# An antibody Fv against a spore coat protein U/FanG domain

The target is a bacterial spore coat protein U/FanG domain-containing protein.

Target sequence: MVRRFNIGSALLVAGSLFASVATPMAAMASTASSNLSVSASVSPSCTISTSALSFGSYDPVSANTSLALNGTGSVTTTCTNGASATIILDQGSNPSGGSSNAAPLRMMSNGSGNNLSYALYQDSARTTTWGNTAGTGLGVIGSGTSQTNTIYGSIAGGQNVPVGNYSDTVVATISF

Starting Fv, with heavy (HC) and light (LC) chains each numbered sequentially: VH: EVQLVESGGGLVQPGKSLKLSCEASGFTLDQLLNHWVRQAPGRGLESVAYIGDNVSHTKYADAVKGRFTVSRDNAKNLLFLQMNILKSEDTAMYYCARFGGPIDYWGQGTMVTVSS VL: DIQMTQSPSSLPASLGDRVTINCQASQDVNNNLNWYQQKPGKAPKLLIYYANKLADGVPSRFSGSGSGRDSSFTISSLESEDIGSYYCQQTKRLPLTFGPGTKLEIK

In silico complex, binder last:
Amino acid sequence: MVRRFNIGSALLVAGSLFASVATPMAAMASTASSNLSVSASVSPSCTISTSALSFGSYDPVSANTSLALNGTGSVTTTCTNGASATIILDQGSNPSGGSSNAAPLRMMSNGSGNNLSYALYQDSARTTTWGNTAGTGLGVIGSGTSQTNTIYGSIAGGQNVPVGNYSDTVVATISF
Amino acid sequence: EVQLVESGGGLVQPGKSLKLSCEASGFTLDQLLNHWVRQAPGRGLESVAYIGDNVSHTKYADAVKGRFTVSRDNAKNLLFLQMNILKSEDTAMYYCARFGGPIDYWGQGTMVTVSS
Amino acid sequence: DIQMTQSPSSLPASLGDRVTINCQASQDVNNNLNWYQQKPGKAPKLLIYYANKLADGVPSRFSGSGSGRDSSFTISSLESEDIGSYYCQQTKRLPLTFGPGTKLEIK
Repeated sequence: MVRRFNIGSALLVAGSLFASVATPMAAMASTASSNLSVSASVSPSCTISTSALSFGSYDPVSANTSLALNGTGSVTTTCTNGASATIILDQGSNPSGGSSNAAPLRMMSNGSGNNLSYALYQDSARTTTWGNTAGTGLGVIGSGTSQTNTIYGSIAGGQNVPVGNYSDTVVATISF
Repeated sequence: EVQLVESGGGLVQPGKSLKLSCEASGFTLDQLLNHWVRQAPGRGLESVAYIGDNVSHTKYADAVKGRFTVSRDNAKNLLFLQMNILKSEDTAMYYCARFGGPIDYWGQGTMVTVSS
Repeated sequence: DIQMTQSPSSLPASLGDRVTINCQASQDVNNNLNWYQQKPGKAPKLLIYYANKLADGVPSRFSGSGSGRDSSFTISSLESEDIGSYYCQQTKRLPLTFGPGTKLEIK
């Protein structure tokens, strides 16, 4: 079919014949466009909540004469996807002398002048203190969904304190 | 098109310093967390340093704390890693990486060799 | 720190094989787990993010699954271009940590 129109005819005729055939359809294909710039921003945002850490019964005379009493609580955060944040724990309401934000010395109180020392850690082996500074807090990255991290607690053995109930309040903060 | 190009690697003696650079194009560094990852020859990947959208928010691997400093020049779209008091165990390919949830873009790497 | 392990460390396989690589975290990482491919002499490349999501431009023969402490990566039918090392990575806690890698070889 192509050979019946000769190469010269096809080149010469291609311009003419295609122009004739395309006239009505080309009019329907006319368009104009312009870009609309659309923008938004997403800022980092975090929420934080905690579950209680309860040690239960501390027995400095028998079970805990030399063995620590361990317990766990948790902190739950939801941060914007990709946000870098640090979870810090304050020194509590009953810090011991020499306590600092970088090296907390936390105590529970019975409200009558008696204190029971305890520690809070970032790891299950209880080797990394959970402090109240950027360098001593727990670094996390947001995923846009809820993330839970365990707070590891320990009451050292051999603390001879009066019978009673001992408590403390620790403020957990997420810095982002 | 997103690109990350590292430079500044080389041979250096123990105890000396070296500064790595990463040039970003196709995005601005202050929009995302930026990251240095290294790989010792024949070894796996190791995170080294992070800098967030706020240049005051930086984090380091324990192995490099106090010796390495990450920084950023937003006007030039450059990420830096200042490496001081270099040790033989710092010998590695150093990658610049963009963190958008995963590391979605990596540079080609720049080789740092620490030997006497 | 969250430690990551991978198995196997080396994996000889034939073209067309189904290949599975396992990753375990020392603690729960939810779905905050990524997989990277590193071809010899090249930078790593993202394959899978959030445990099971395929990165843009990655062939559908690659997939990921799992959550919590245990995740896996699968190539449904091995191709010659898939040779290289494969790394998992957790992104729940800083520092971000990688698995030790799995070297995939054609036998």

Every structure and binding outcome described here is a computational prediction, not a measurement.

## Light-chain loops L1 and L3

Trial 1 makes the swaps LC N30F/R93L, in CDR-L1 and CDR-L3 respectively. The starting Fv cannot be placed reliably on the target, so neither old residue has known partners. Under this pair, the predicted affinity moves downward. The variant has no settled position either, so contacts cannot explain the loss, and the start remains the running best.

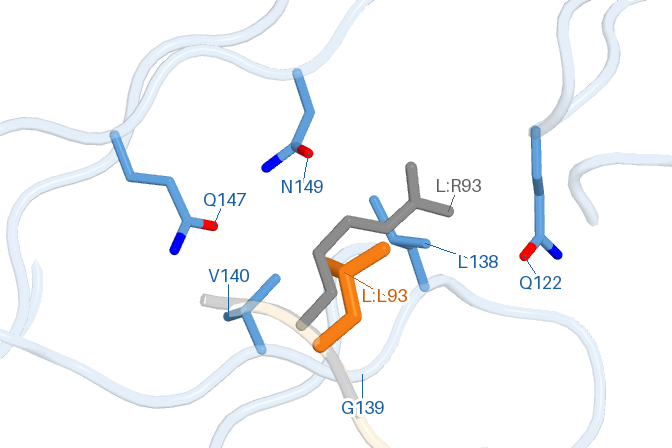
LC R93L, with the old side chain in gray, the new one in orange, and target residues including Q122, L138 and N149 in blue. Throughout, dashed lines are the polar contacts of just the one model drawn; a bond that most other predictions lack is treated as absent in the text.

Trial 2 tries LC N30L alone, again with no partners assigned to the asparagine. Owing to this swap, the modelled complex weakens. Its geometry is still uncertain, but the loss now belongs to a single position. Leucine is close to asparagine in size, which suggests that the polar amide is what matters there.

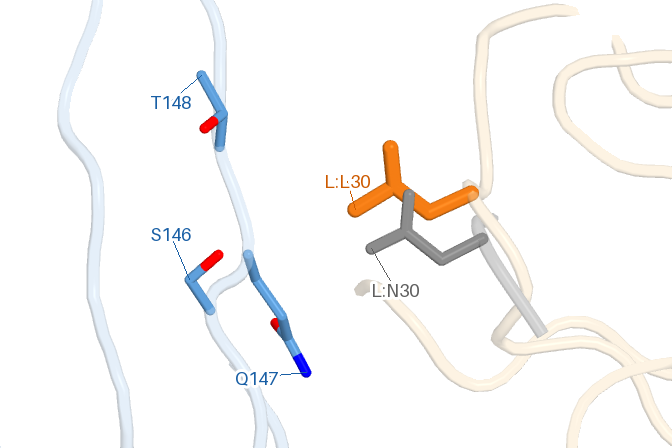
LC N30L beside target S146, Q147 and T148.

Trial 3 makes LC K92N in CDR-L3, replacing a lysine whose contacts are likewise undefined. The swap is predicted to make the Fv a tighter binder than the running best, and it is carried forward. A definite pose emerges: LC N92 hydrogen-bonds to target Q147 and N149 through its side chain, and to Q147 through its backbone. A short, neutral amide probably fits against these target amides better than a long, charged lysine.

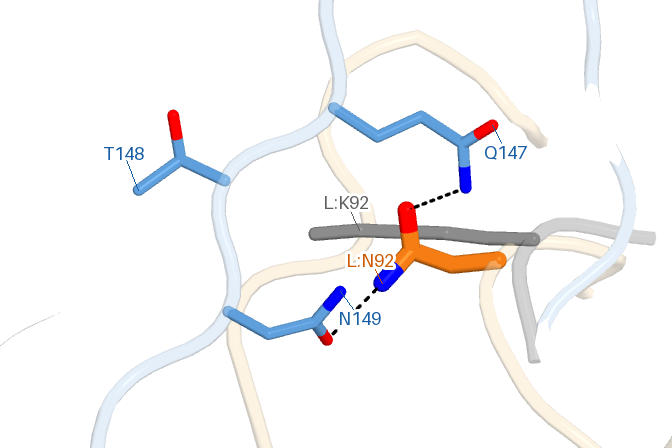
LC K92N beside target Q147, T148 and N149.

## CDR-H2 and the light-chain face

Trial 4 combines HC H57T/LC Y50H/LC R93F. In CDR-H2, HC H57 only grazes target S84, S175 and F176. In CDR-L2, LC Y50 hydrogen-bonds to target N81 and rests against S143. LC R93 lies along target L138 and hydrogen-bonds to N149 and the backbone of Q122. Against the target, the combination makes for a far worse predicted binder. The Fv no longer settles in one place. Losing the light-chain hydrogen bonds is a plausible cause, since phenylalanine cannot form them and histidine lacks tyrosine's reach, but no swap can be singled out.

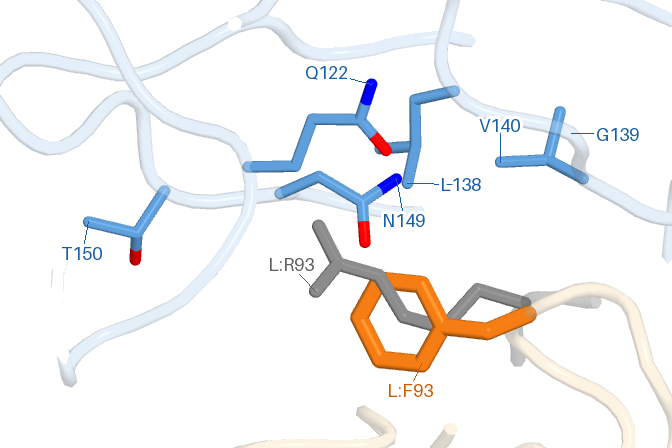
LC R93F among target Q122, L138, V140 and N149.

Trial 5 makes LC N92R/R93L. The asparagine bonds to target Q147 and N149, while the arginine spans Q122, L138 and N149. The computed effect on binding, judged against the running best, is a large reduction. No dependable pose remains. Position 92 regains a long cation and position 93 loses its side-chain hydrogen-bond donors, and either could be responsible. Keeping the loop's net charge is apparently not enough.

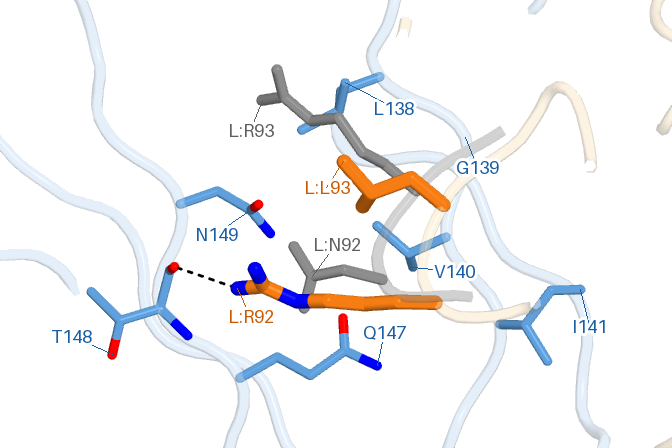
LC N92R/R93L with target L138 to I141 and Q147 to N149.

Trial 6 introduces HC G52F at a CDR-H2 glycine with no persistent target contact. Under this swap, the expected affinity moves downward. The placement becomes uncertain, so contacts offer no explanation. A large ring might crowd its neighbours or disturb a loop shape that glycine allows.

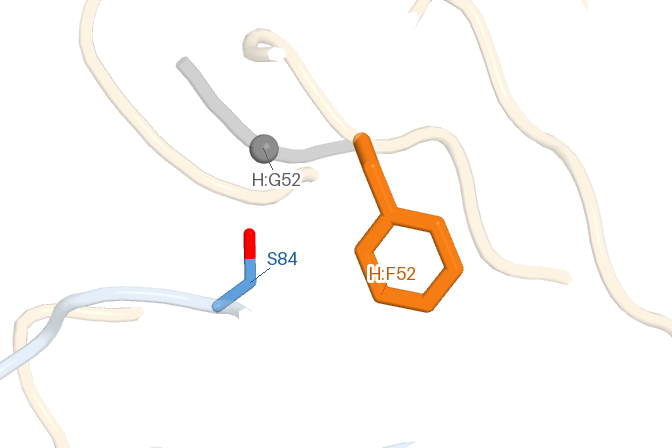
HC G52F near target S84.

## Around target N81, I141 and S143

Trial 7 pairs HC G100S/LC N32I. The CDR-H3 glycine just brushes target N81, and the CDR-L1 asparagine makes faint contact with S143 and Q147. Owing to these swaps, the predicted complex strengthens greatly, and both join the running best. LC I32 now sits snugly against target S143 and Q147, while HC S100 only skims N81 and G82. Nearby, LC N30 settles against target T148, and LC N92 gains a backbone-to-backbone hydrogen bond with I141. Even polar residues offer carbon surfaces, and isoleucine may fill the space against them, though the serine's share of the gain cannot be separated.

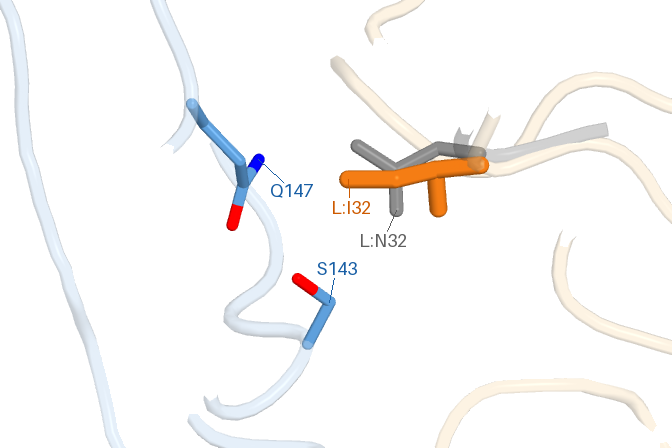
LC N32I beside target S143 and Q147.

Trial 8 makes HC S100L/LC N92W. The serine lightly touches target N81 and G82, and the asparagine bonds to I141, Q147 and N149. The pair is predicted to make the Fv a much looser binder than the running best. The model cannot place it with confidence. Both side chains grow, so crowding at either site is plausible, and the amide at LC 92 is also gone.

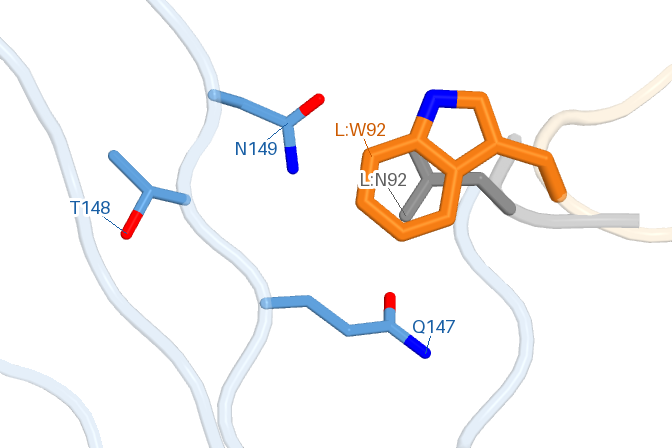
LC N92W beside target Q147, T148 and N149.

Trial 9 tries HC G101E, at a CDR-H3 glycine that grazes target N81 and G82. Against the target, it makes for a far worse binder in the prediction. The glutamate only skims target N81, I141 and G142. LC Y50 loses its hold on N81 and bonds to the S143 backbone instead, LC N30 loses its packing against T148, and HC H57 comes to rest on target F176. An unpartnered charge in a confined spot probably shifts the interface, which would explain why a heavy-chain swap disturbs light-chain contacts.

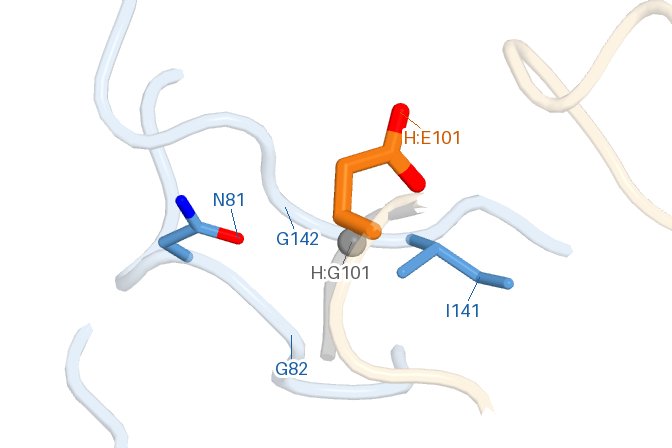
HC G101E among target N81, G82, I141 and G142.

Trial 10 makes LC Y50R. The tyrosine hydrogen-bonds to target N81 and lies against both N81 and S143. The predicted effect on binding is a reduction. Arginine bonds to the S143 backbone but reproduces neither the packing nor the link to N81. This patch seems to prefer a flat ring with a polar tip to a flexible cation.

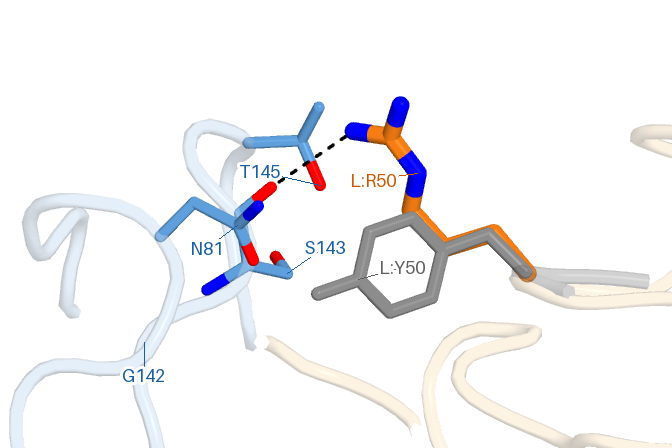
LC Y50R with target N81, G142, S143 and T145.

Trial 11 makes HC F99Y, adding a hydroxyl to the CDR-H3 ring that presses on target I141. Under this swap, the computed affinity hardly moves, and the running best keeps phenylalanine. Tyrosine still covers I141, now joined by LC L96, while HC H57 loses its grip on target S84 and LC N92 loses its backbone bond to I141. The shared ring probably does the same job, with the other changes roughly cancelling.

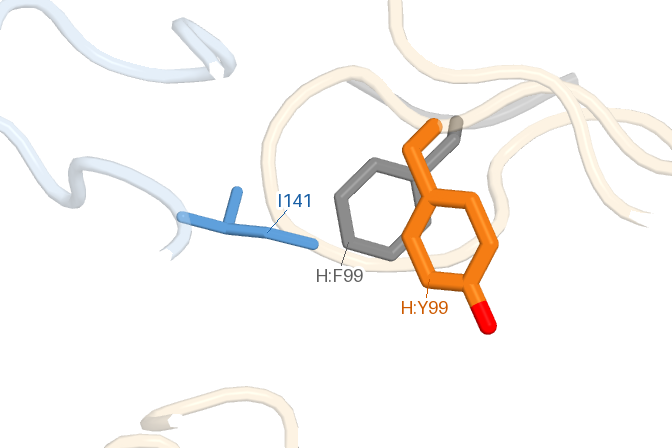
HC F99Y beside target I141.

## The target strands around S84, I141 and Q147

Trial 12 makes HC S56K/H57N in CDR-H2. The serine just reaches target A134, and in the running best the histidine leans on S84 and bonds to its backbone. With these swaps, the modelled complex stays about as stable as before, and they are not kept. HC K56 brushes target A134 and S175, and HC N57 brushes S84 and T86. The histidine's contacts appear dispensable, unless the lysine compensates for them.

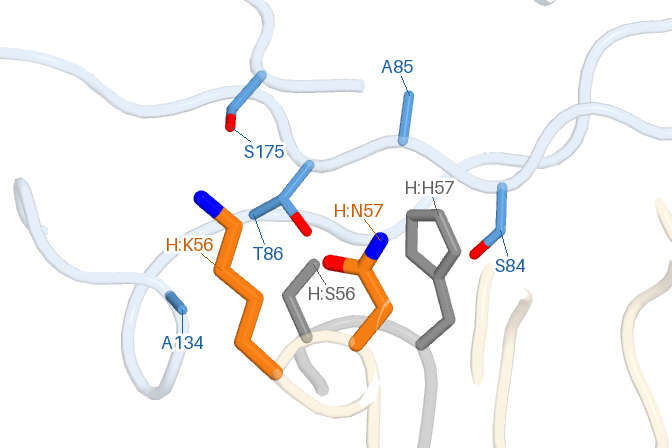
HC S56K/H57N with target S84, A85, T86, A134 and S175.

Trial 13 combines HC F99L/LC T91S/LC N92L. The phenylalanine covers target I141, the threonine grazes it, and the asparagine bonds to I141, Q147 and N149. The set is expected to leave the Fv neither tighter nor looser, and the running best stands. HC L99 and LC S91 touch I141 only lightly, while LC L92 lies against Q147 and N149 without hydrogen bonds. HC K59 and LC Q27 gain bonds to the backbones of target A134 and S124 respectively, whereas LC I32 loses its packing with S143 and LC Y50 with N81. Gains may offset losses here. Leucine's acceptance also suggests that size matters at LC 92 alongside hydrogen bonding.

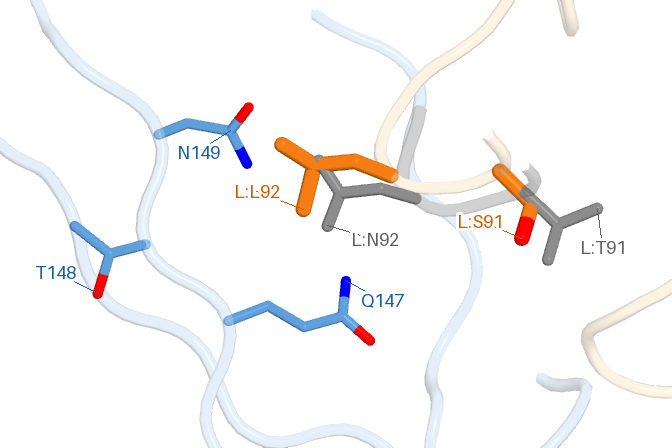
LC T91S/N92L with target Q147, T148 and N149.

Trial 14 makes HC L33D/Y50H/H57V. HC L33, in CDR-H1, skims target I141. HC Y50, in CDR-H2, has no lasting target contact, and HC H57 rests on S84 and bonds to its backbone. Against the target, the set makes for a better predicted binder, and all three swaps are kept. HC D33 hydrogen-bonds to target S84, HC V57 fits against S84 and A85, and HC H50 grazes I141. The work at S84 seems to be divided now between a carboxylate that accepts a hydrogen bond and a compact side chain that packs, although no swap is tested alone.

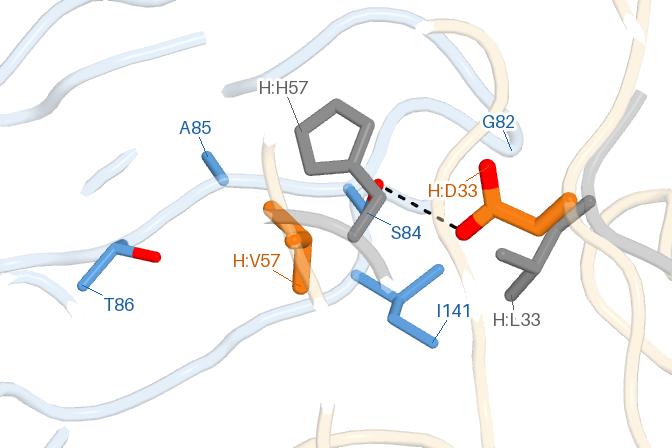
HC L33D/H57V with target G82, S84, A85, T86 and I141.

## The whole interface

The overall best is the design from trial 14, carrying HC L33D/Y50H/H57V/G100S and LC N32I/K92N. It is predicted to bind far better than the start, with a confidently modelled interface.

Final Fv: VH: EVQLVESGGGLVQPGKSLKLSCEASGFTLDQLDNHWVRQAPGRGLESVAHIGDNVSVTKYADAVKGRFTVSRDNAKNLLFLQMNILKSEDTAMYYCARFSGPIDYWGQGTMVTVSS VL: DIQMTQSPSSLPASLGDRVTINCQASQDVNNILNWYQQKPGKAPKLLIYYANKLADGVPSRFSGSGSGRDSSFTISSLESEDIGSYYCQQTNRLPLTFGPGTKLEIK

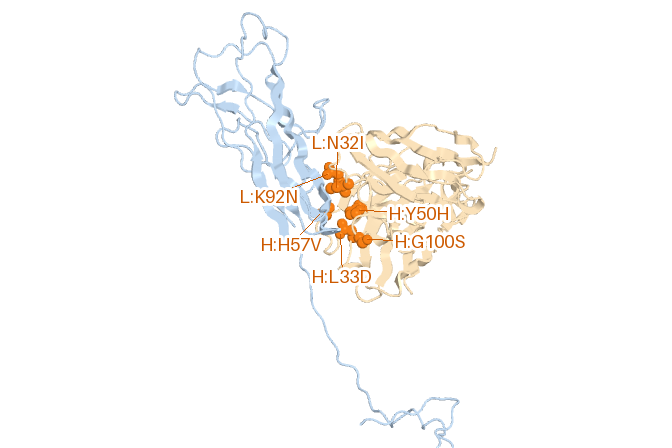
The final complex, with the target in pale blue, the binder in pale orange and side chains that differ from the start as orange spheres.

The predictions favor a binder that lays CDR-L3 along the target strand from L138 to I141. LC N92 and LC L94 pair their backbones with target I141 and G139, and LC R93 lies on L138 while reaching the Q122 backbone. At LC 92 they favor a modest, neutral side chain, with asparagine able to bond to target Q147 and N149. Beside it, they favor an amide at LC 30 for target Q147 and T148, a branched hydrophobe at LC 32 for S143 and Q147, and tyrosine at LC 50 for N81 and S143.

On the heavy chain, the favored arrangement has a hydrophobic side chain at HC 99 over target I141, a short hydrogen-bond acceptor at HC 33 for S84, and a compact residue at HC 57 against S84 and A85. The preferences at LC 32, HC 33 and HC 57 rest on combined swaps.

Single swaps argue against leucine at LC 30, arginine at LC 50, lysine at LC 92, phenylalanine at HC 52 and especially glutamate at HC 101. Combined swaps warn, less directly, against large residues at LC 92 or HC 100 and hydrophobic replacements for LC R93. Overall, the predictions favor small residues at HC 100 and 101, with close-fitting side chains and well-placed hydrogen bonds across the rest of this largely uncharged target surface.